Mutating an antibody Fv against a DUF6440 protein

The target is a DUF6440 domain-containing protein from Bacillota: MFKKDSDKNKDSKKRFEEIHSENGVANGNRIIVDNETGVHYLFSWSGYSGGITPLLDKDGKPTIKPINE

The starting Fv, numbered sequentially along each chain, is: VH: QVQLVQSGAEVKKPGESVKVSCKASGYTSSRKVIHWVRQAPGQGLEWMGWIIIRNGKSQYNEKFKGRVTITADKSTSTAYMELSSLRSEDTAVYYCARTIKDKEYWGQGTTVTVSS VL: DIQMTQSPSSLSASVGDRVTITCKASQNIYKELAWYQQKPGKAPKLLISSASSLQSGVPSRFSGSGSGTDFTLTISSLQPEDFATYFCQQNFQTPTTFGQGTKVEIK

Predicted structure:
């Protein structure tokens, strides 16, 4: 599949889709894909604090999936 | 009704080029993304790249960079894949495909045969 | 590039059999895996996306499971129309890549 979106179209769908989550008691990590650009992001949080970065591959480059409509 | 209609079969010699067309119809979208995938006889599928028809933005599989050119004509909603310096291992069925609202549509395939 | 390895390469089965096909990714692709069916002379048909999400119109005897690197396609009771070649595809990282295929044949 070149890209699957769980929502119907861009006018009524979430652009950002969670594809993975890891949860501790008061912390966690999530992987979120931007369905428009194909870029994956790592969101990491602890308590009320969090940050987001592009999810890097083994060569230090953003992990990018093929895009779709 | 969504349709992808590809150009007809081609027989080529090594060193020549081939250009396959894919006309998209049946769904109006501001963003039409066409993927190109090929399949050699008895083999798996190999992704070649994608193009956005309206603006010509594309991405290629690095394996084919330098030999493949993917283009579009937005007035006809047609994508093109041109493969140059053909070799016998380029013999394959070439498909175009698109995904709209979780449904995937494929062209009928274009057989390209490269033989001396 | 992410390598996708299917097992087995082929299998023989009878109508009514439970069929299991596996796919292994060379790195973590989380749940970004699709399964396709292809019959001779036809374009591939998407069966399952996101490892386990059944496409509209695909019979419920098809199911997908797994995450990370190890994935499974199961056909709970094989039907005559299911004799085909099956491919997995990772859609996590460009270039998107496919397994080599598993041919399901009549015993």
């Amino acid at each position: 599949m070149f890209k699957k979106d769980s929502d119907k179209n861009k006018d009524s769908k979430k652009r950002f889709e969670e594809i993975h989550s890891e949860n501790g008691v008061a912390n966690g990590n999530r992987i979120i894909v931007d369905n428009e650009t194909g870029v994956h992001y790592l969101f990491s949080w602890s308590g009320y604090s969090g940050g987001i970065t592009p999810l890097l591959d083994k060569d230090g480059k953003p992990t990018i999936k093929p895009i779709n409509e | 009704q969504v349709q992808l209609v590809q150009s007809g079969a081609e027989v080529k010699k090594p060193g020549e080029s081939v250009k396959v067309s894919c006309k998209a119809s049946g769904y109006t979208s501001s963003r039409k993304v066409i993927h190109w995938v090929r399949q050699a006889p008895g083999q798996g599928l190999e992704w070649m790249g994608w193009i956005i028809i309206r603006n010509g933005k594309s991405q290629y599989n690095e394996k084919f960079k330098g030999r493949v050119t993917i283009t579009a004509d937005k007035s006809t909603s047609t994508a093109y894949m041109e493969l140059s310096s053909l070799r016998s291992e380029d013999t394959a069925v070439y498909y175009c495909a698109r995904t709209i609202k979780d449904k995937e549509y494929w062209g009928q395939g274009t057989t390209v045969t490269v033989s001396s | 590039d992410i390598q996708m390895t299917q097992s087995p390469s082929s299998l023989s089965a009878s109508v009514g059999d439970r069929v299991t096909i596996t796919c292994k990714a060379s790195q973590n692709i989380y749940k970004e895996l699709a399964w396709y069916q292809q019959k001779p002379g036809k374009a591939p048909k998407l069966l399952i996306s996101s490892a386990s999400s059944l496409q509209s119109g695909v019979p419920s005897r098809f199911s997908g499971s797994g995450s990370g690197t190890d994935f499974t396609l199961t056909i709970s009771s094989l039907q005559p129309e299911d004799f085909a070649t099956y491919f997995c595809q990772q859609n996590f990282q460009t270039p998107t890549t496919f397994g080599q295929g598993t041919k399901v044949e009549i015993k």

Every structure and outcome here is a computed prediction, and none has been checked by experiment.

Trial 1 makes the mutation H:V33L in CDR-H1 (H: and L: mark the heavy and light chains, and target residues have no prefix). It is predicted to destabilize the complex greatly. Leucine keeps valine's contacts with Ile67 and Glu69 and reaches Asn68, but H:Arg31 loses Glu36 and Ile67. The larger side chain may disturb its own loop.

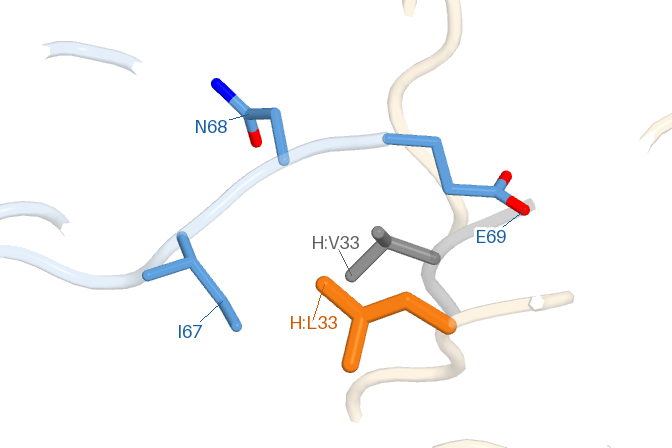
H:V33L beside Ile67, Asn68 and Glu69, with the old side chain gray, the new one orange and target residues blue. Here and below, any dashes link polar atoms that lie close in one sampled model; a bond that most other predictions lack is treated as absent in the text.

Trial 2 combines H:R31Q, L:Q55E and L:Q89I, and underperforms the parent sequence, the best design so far, in silico. H:Arg31 hydrogen-bonds to the backbones of Glu36 and Asn68, whereas the shorter, neutral glutamine only grazes Glu69. Nearby hydrogen bonds to Glu69 also disappear. Neither light-chain site steadily touches the target, though either could act indirectly.

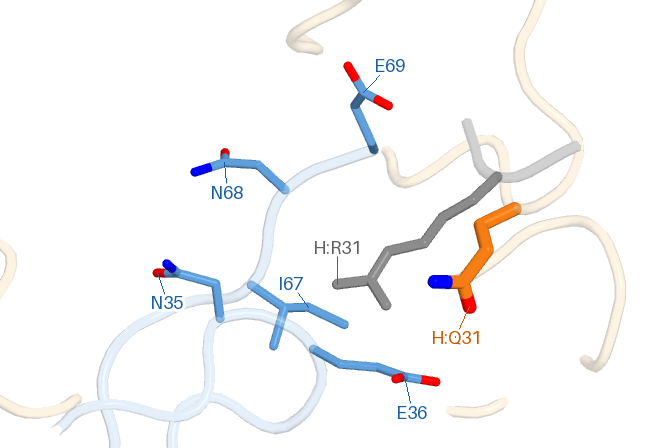
H:R31Q near target Glu36, Ile67, Asn68 and Glu69.

In trial 3, H:R31K, H:I52W and H:A97S are computed to be highly unfavorable. Lysine loses the arginine's contacts, tryptophan loses isoleucine's contact with Ile67, and H:Ser97 stays off the target. The pose shifts and the salt bridge from H:Arg98 to Glu69 breaks. A bulky ring in CDR-H2 may fit poorly, but its effect is not isolated.

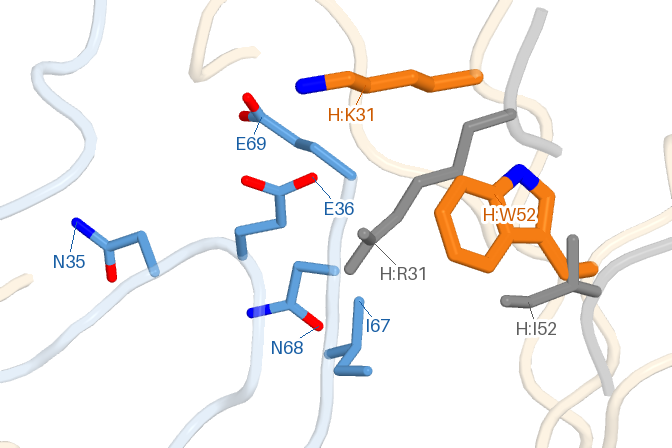
H:R31K and H:I52W with target Glu36, Ile67, Asn68 and Glu69.

Trial 4 introduces H:S30G, L:S50R and L:T96D, which are predicted to destabilize the complex. L:Arg50 gains a hydrogen bond to the Ile19 backbone, but on either side of the new glycine, H:Ser29 releases Glu69 and H:Arg31 releases Glu36. L:Asp96 still rests against Pro66, and placing a charge on that nonpolar ring may be costly.

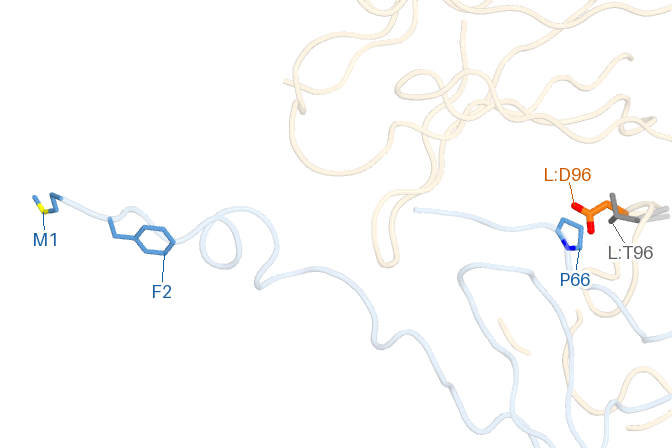
L:T96D with target Met1, Phe2 and Pro66.

Trial 5, with H:K32F, H:R98K and L:N91I, is computed to be roughly neutral. H:Lys98 preserves the salt bridge to Glu69, suggesting that either positive side chain can serve. H:Phe32 bonds to Glu69 through its backbone and L:Ile91 settles against Pro66, while H:Arg31 loses Ile67. The parent sequence stays as it is.

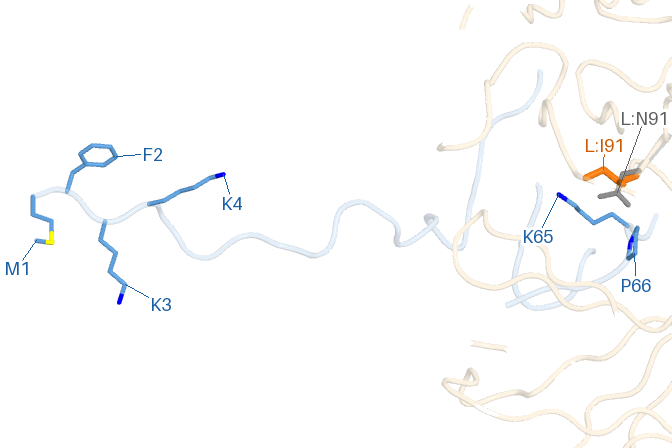
L:N91I near target Lys65, Pro66 and Met1 through Lys4.

Trial 6 joins H:V33L to L:N91S and L:Q93N, and about matches the parent sequence in silico. In CDR-L3, L:Ser91 meets Pro66, and L:Asn93 keeps glutamine's contacts with Asp57 and Thr63 while adding a hydrogen bond to the Ile64 backbone. These mutations appear to offset the leucine's cost, although H:Arg31 and H:Ile52 lose packing. None is kept.

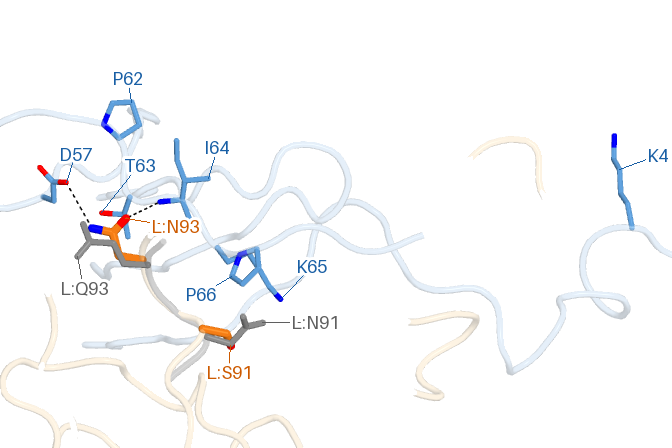
L:Q93N and L:N91S with target Asp57, Thr63, Ile64 and Pro66.

Trial 7 tests H:R31H, L:E32Y and L:T94R, a set predicted to destabilize the complex severely. No reliable pose emerges, so the new contacts are unknown. In the parent sequence, L:Glu32 of CDR-L1 forms a salt bridge with Lys65 and a hydrogen bond with His40, making the loss of its charge one plausible cause.

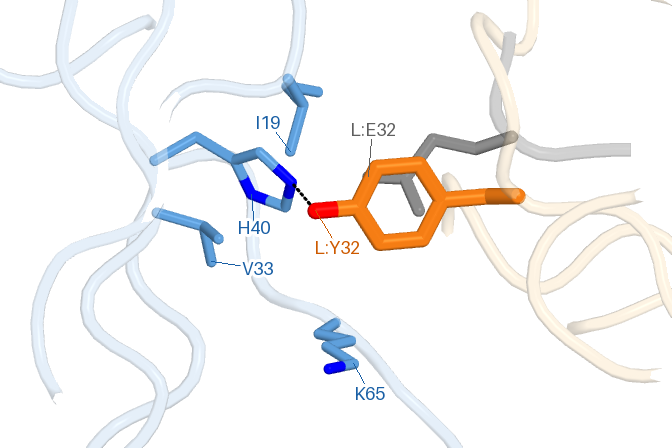
L:E32Y with target Ile19, Val33, His40 and Lys65.

With H:H35Y, L:N91M and L:T96I, trial 8 underperforms by a wide margin in silico. The binder cannot be placed with confidence. H:His35 had hydrogen-bonded to Asn68 and the Ile67 backbone, a geometry that the longer tyrosine may not reproduce, although the CDR-L3 mutations could also be responsible.

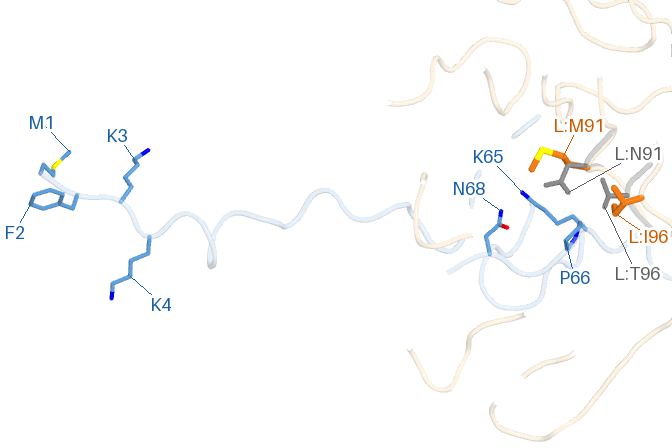
L:N91M and L:T96I near target Lys65, Pro66 and Asn68.

Trial 9 makes H:K32L alone, and it is predicted to stabilize the complex. Lysine only brushes Glu69, whereas leucine lies against it, and H:Arg31 trades its packing at Ile67 for Glu69. Even beside an acidic residue, a nonpolar side chain that fits may be worth more than a positive charge that forms no salt bridge. This variant becomes the parent sequence.

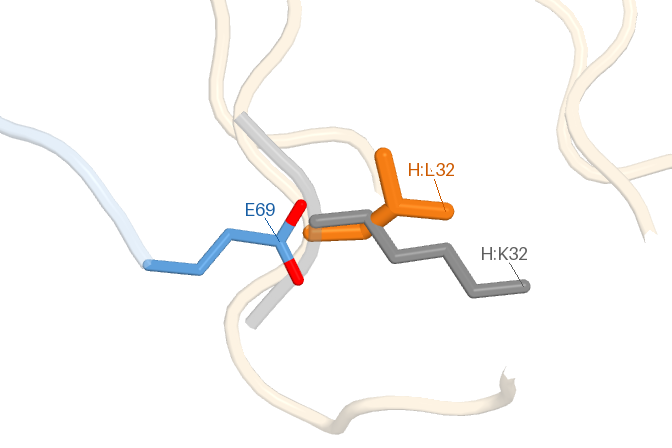
H:K32L beside target Glu69.

In trial 10, H:S58T leaves the prediction essentially unchanged and is not kept. Neither serine nor threonine makes lasting contact with the target from this CDR-H2 position.

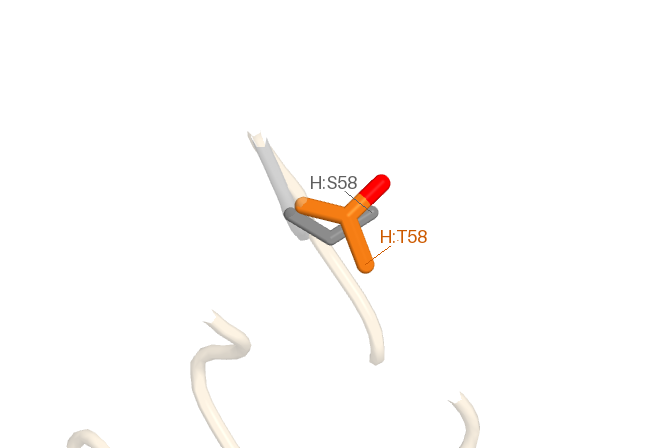
H:S58T, with no target residue close enough to draw.

Trial 11, H:L32N, is computed to be strongly unfavorable. A backbone hydrogen bond to Glu69 replaces leucine's packing, and H:Arg31 no longer rests against Glu36. Asparagine is close to leucine in size, which suggests that nonpolar character matters here.

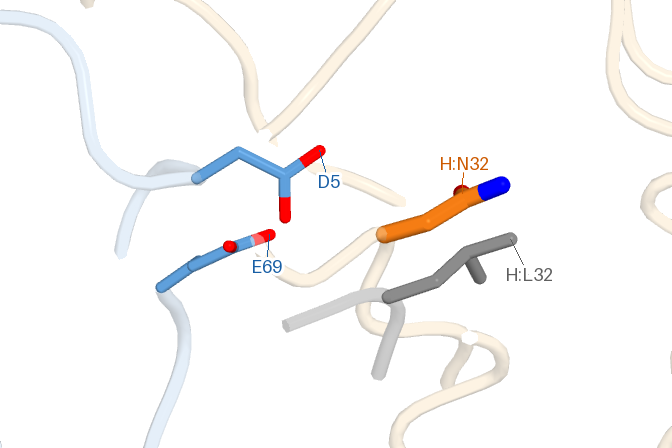
H:L32N with target Asp5 and Glu69.

Trial 12 brings together H:R31K, H:D102N and L:T94L, and outperforms the parent sequence in silico. L:Leu94 keeps the main-chain hydrogen bond with Ile64 and extends its packing from Lys65 and Pro66 to Ile64. H:Lys31 retains only the bond to the Glu36 backbone, and H:Asn102 has no steady contact. As the pose shifts, L:Asn91 closes on Pro66 and H:Arg98 on Glu69. Added hydrophobic contact may help, as may removing an acid from CDR-H3, but the effects cannot be separated. All three mutations carry forward.

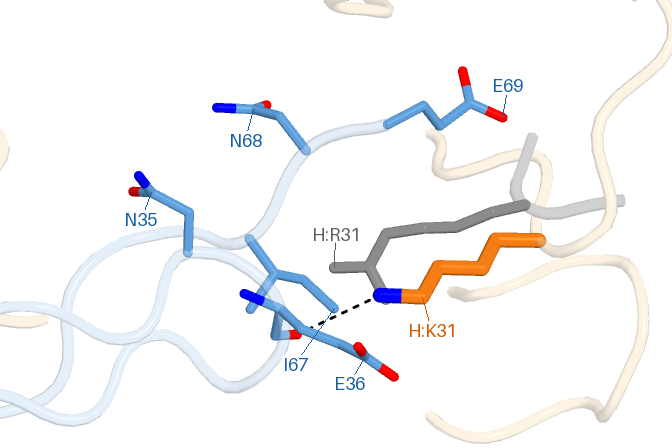
H:R31K near target Asn35, Glu36, Asn68 and Glu69.

Trial 13 makes L:Y30F, with little computed effect. Phenylalanine covers Ile19, His20 and Ile31 just as tyrosine does, so the ring seems to matter more than the hydroxyl on these target strands. The parent sequence keeps tyrosine.

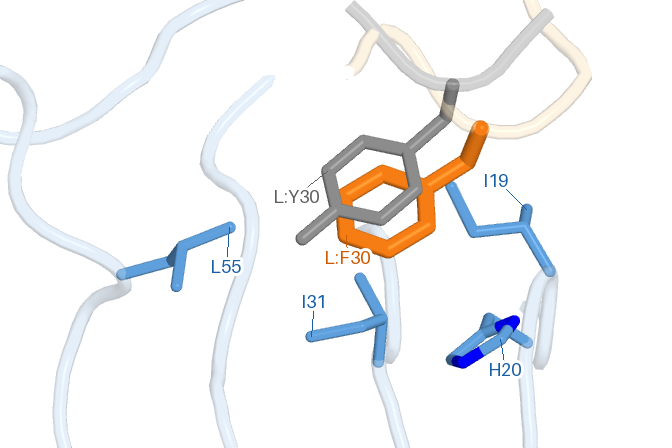
L:Y30F with target Ile19, His20, Ile31 and Leu55.

In trial 14, H:T28I, H:K101R and H:E104D are computed to be favorable. H:Lys101 had only skimmed Glu69, but arginine lies against Asp11 and hydrogen-bonds to its backbone. Its long side chain and guanidinium group plausibly give CDR-H3 a hold on another target loop, though the other mutations, which lack steady contacts, may contribute. L:Glu32 gains packing against Lys65, while some contacts with Asn68 and Glu69 lapse. All three mutations enter the parent sequence.

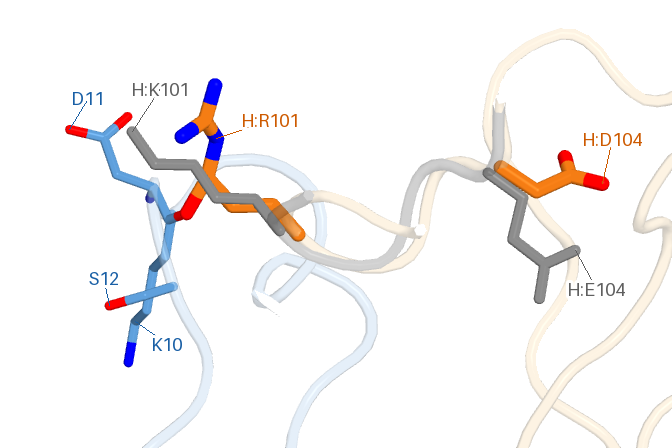
H:K101R and H:E104D near target Lys10, Asp11 and Ser12, with the old binder laid onto the new pose.

Trial 15, L:S56K, performs about like the parent sequence in silico and is set aside. This CDR-L2 site has no persistent target contact with either residue. A hydrogen bond from L:Gln93 to Asp57 appears without evident benefit.

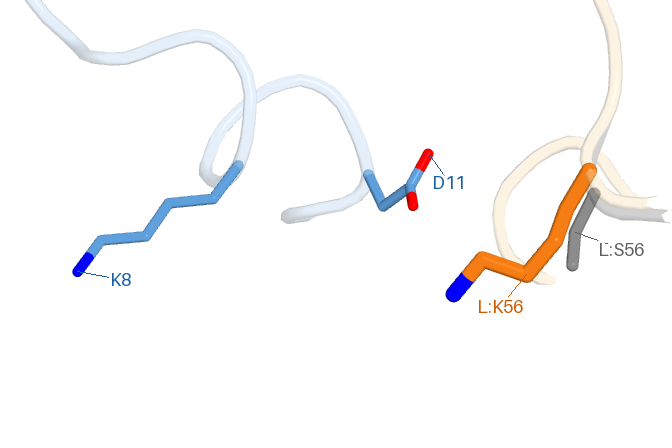
L:S56K with target Lys8 and Asp11.

Trial 16 tests H:S29Y, which is predicted neither to stabilize nor to destabilize the complex appreciably. Serine's hydrogen bond to Glu69 goes, as does that from H:Lys31 to Glu36. New backbone bonds from H:Leu32 and H:Arg101 to Glu69 may compensate. Serine is retained.

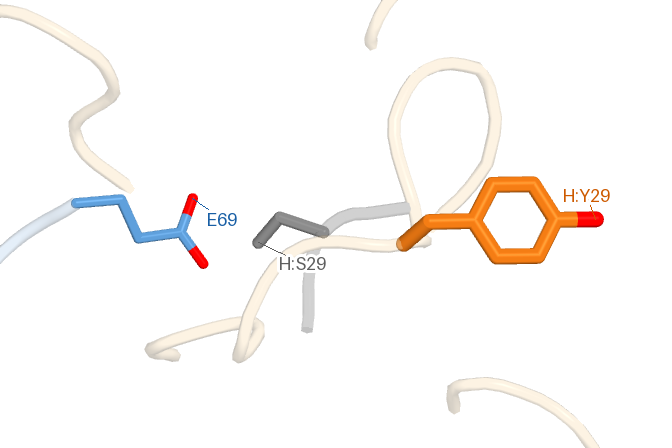
H:S29Y near target Glu69.

Trial 17 combines H:S29E, H:L32V and L:Y30F for a roughly neutral computed result. H:Glu29 lacks serine's bond to Glu69, and H:Lys31 lets go of Glu36. H:Val32 only brushes Glu69, as leucine now does, and L:Phe30 keeps His20 and Ile31. The contacts do not explain why the losses cost so little. The parent sequence is unchanged.

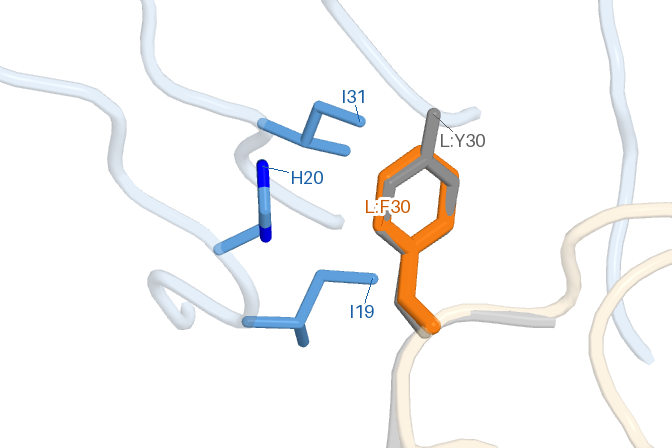
L:Y30F beside target Ile19, His20 and Ile31.

In trial 18, H:L32M, L:F92Y and L:L94F are predicted to destabilize the complex greatly. H:Met32 gains packing against Glu69, but L:Tyr92 loses Leu55, and L:Phe94 keeps its backbone bond while giving up the packing along Ile64, Lys65 and Pro66. L:Asn91 also leaves Pro66, and H:Lys31 loses Glu36. An added hydroxyl and a rigid ring may spoil the fit of CDR-L3, though no mutation is tested alone.

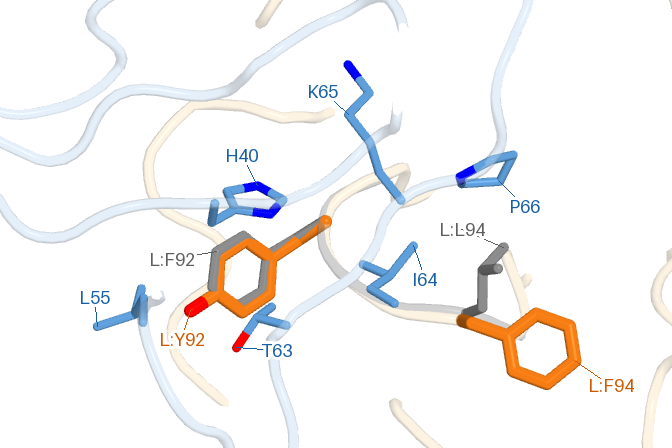
L:F92Y and L:L94F with target His40, Leu55 and Thr63 through Pro66.

The best design overall comes from trial 14 and far outperforms the starting Fv in silico, with a confidently predicted interface. It carries H:T28I, H:R31K, H:K32L, H:K101R, H:D102N, H:E104D and L:T94L.

Its sequence is: VH: QVQLVQSGAEVKKPGESVKVSCKASGYISSKLVIHWVRQAPGQGLEWMGWIIIRNGKSQYNEKFKGRVTITADKSTSTAYMELSSLRSEDTAVYYCARTIRNKDYWGQGTTVTVSS VL: DIQMTQSPSSLSASVGDRVTITCKASQNIYKELAWYQQKPGKAPKLLISSASSLQSGVPSRFSGSGSGTDFTLTISSLQPEDFATYFCQQNFQLPTTFGQGTKVEIK

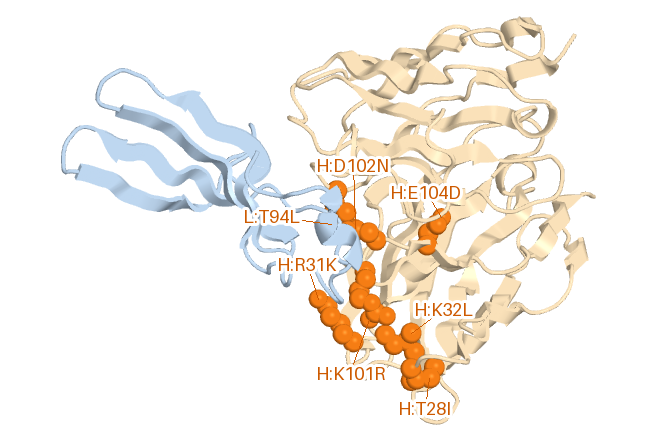
The whole final complex, with the target pale blue, the binder pale orange and side chains that differ from the start as orange spheres.

The predictions favor a binder that follows the target's C-terminal stretch, Thr63 to Glu69, with nonpolar packing and backbone hydrogen bonds. On the heavy chain, H:Val33, H:Trp50 and H:Ile52 surround Ile67, H:His35 bonds to Asn68 and the Ile67 backbone, and a positive side chain at H:98 pairs with Glu69. Leucine is favored over lysine or asparagine at H:32, although its direct contact ends up slight. Arginine at H:101 extends the interface to Asp11.

On the light chain, they favor an aromatic ring at L:30 against His20 and Ile31, glutamate at L:32 for His40 and Lys65, phenylalanine at L:92 against His40, Leu55 and Thr63, and leucine at L:94 along Ile64 to Pro66.

The clearest things to avoid are asparagine at H:32 and leucine at H:33 without compensating changes. Evidence from combined mutations also argues, less firmly, against larger aromatics at H:35, H:52, L:92 and L:94, against removing the charge at H:31 or L:32, and against adding one at L:94 or L:96. Extra contacts do not guarantee a better prediction, so each gain should be weighed against what neighboring residues lose.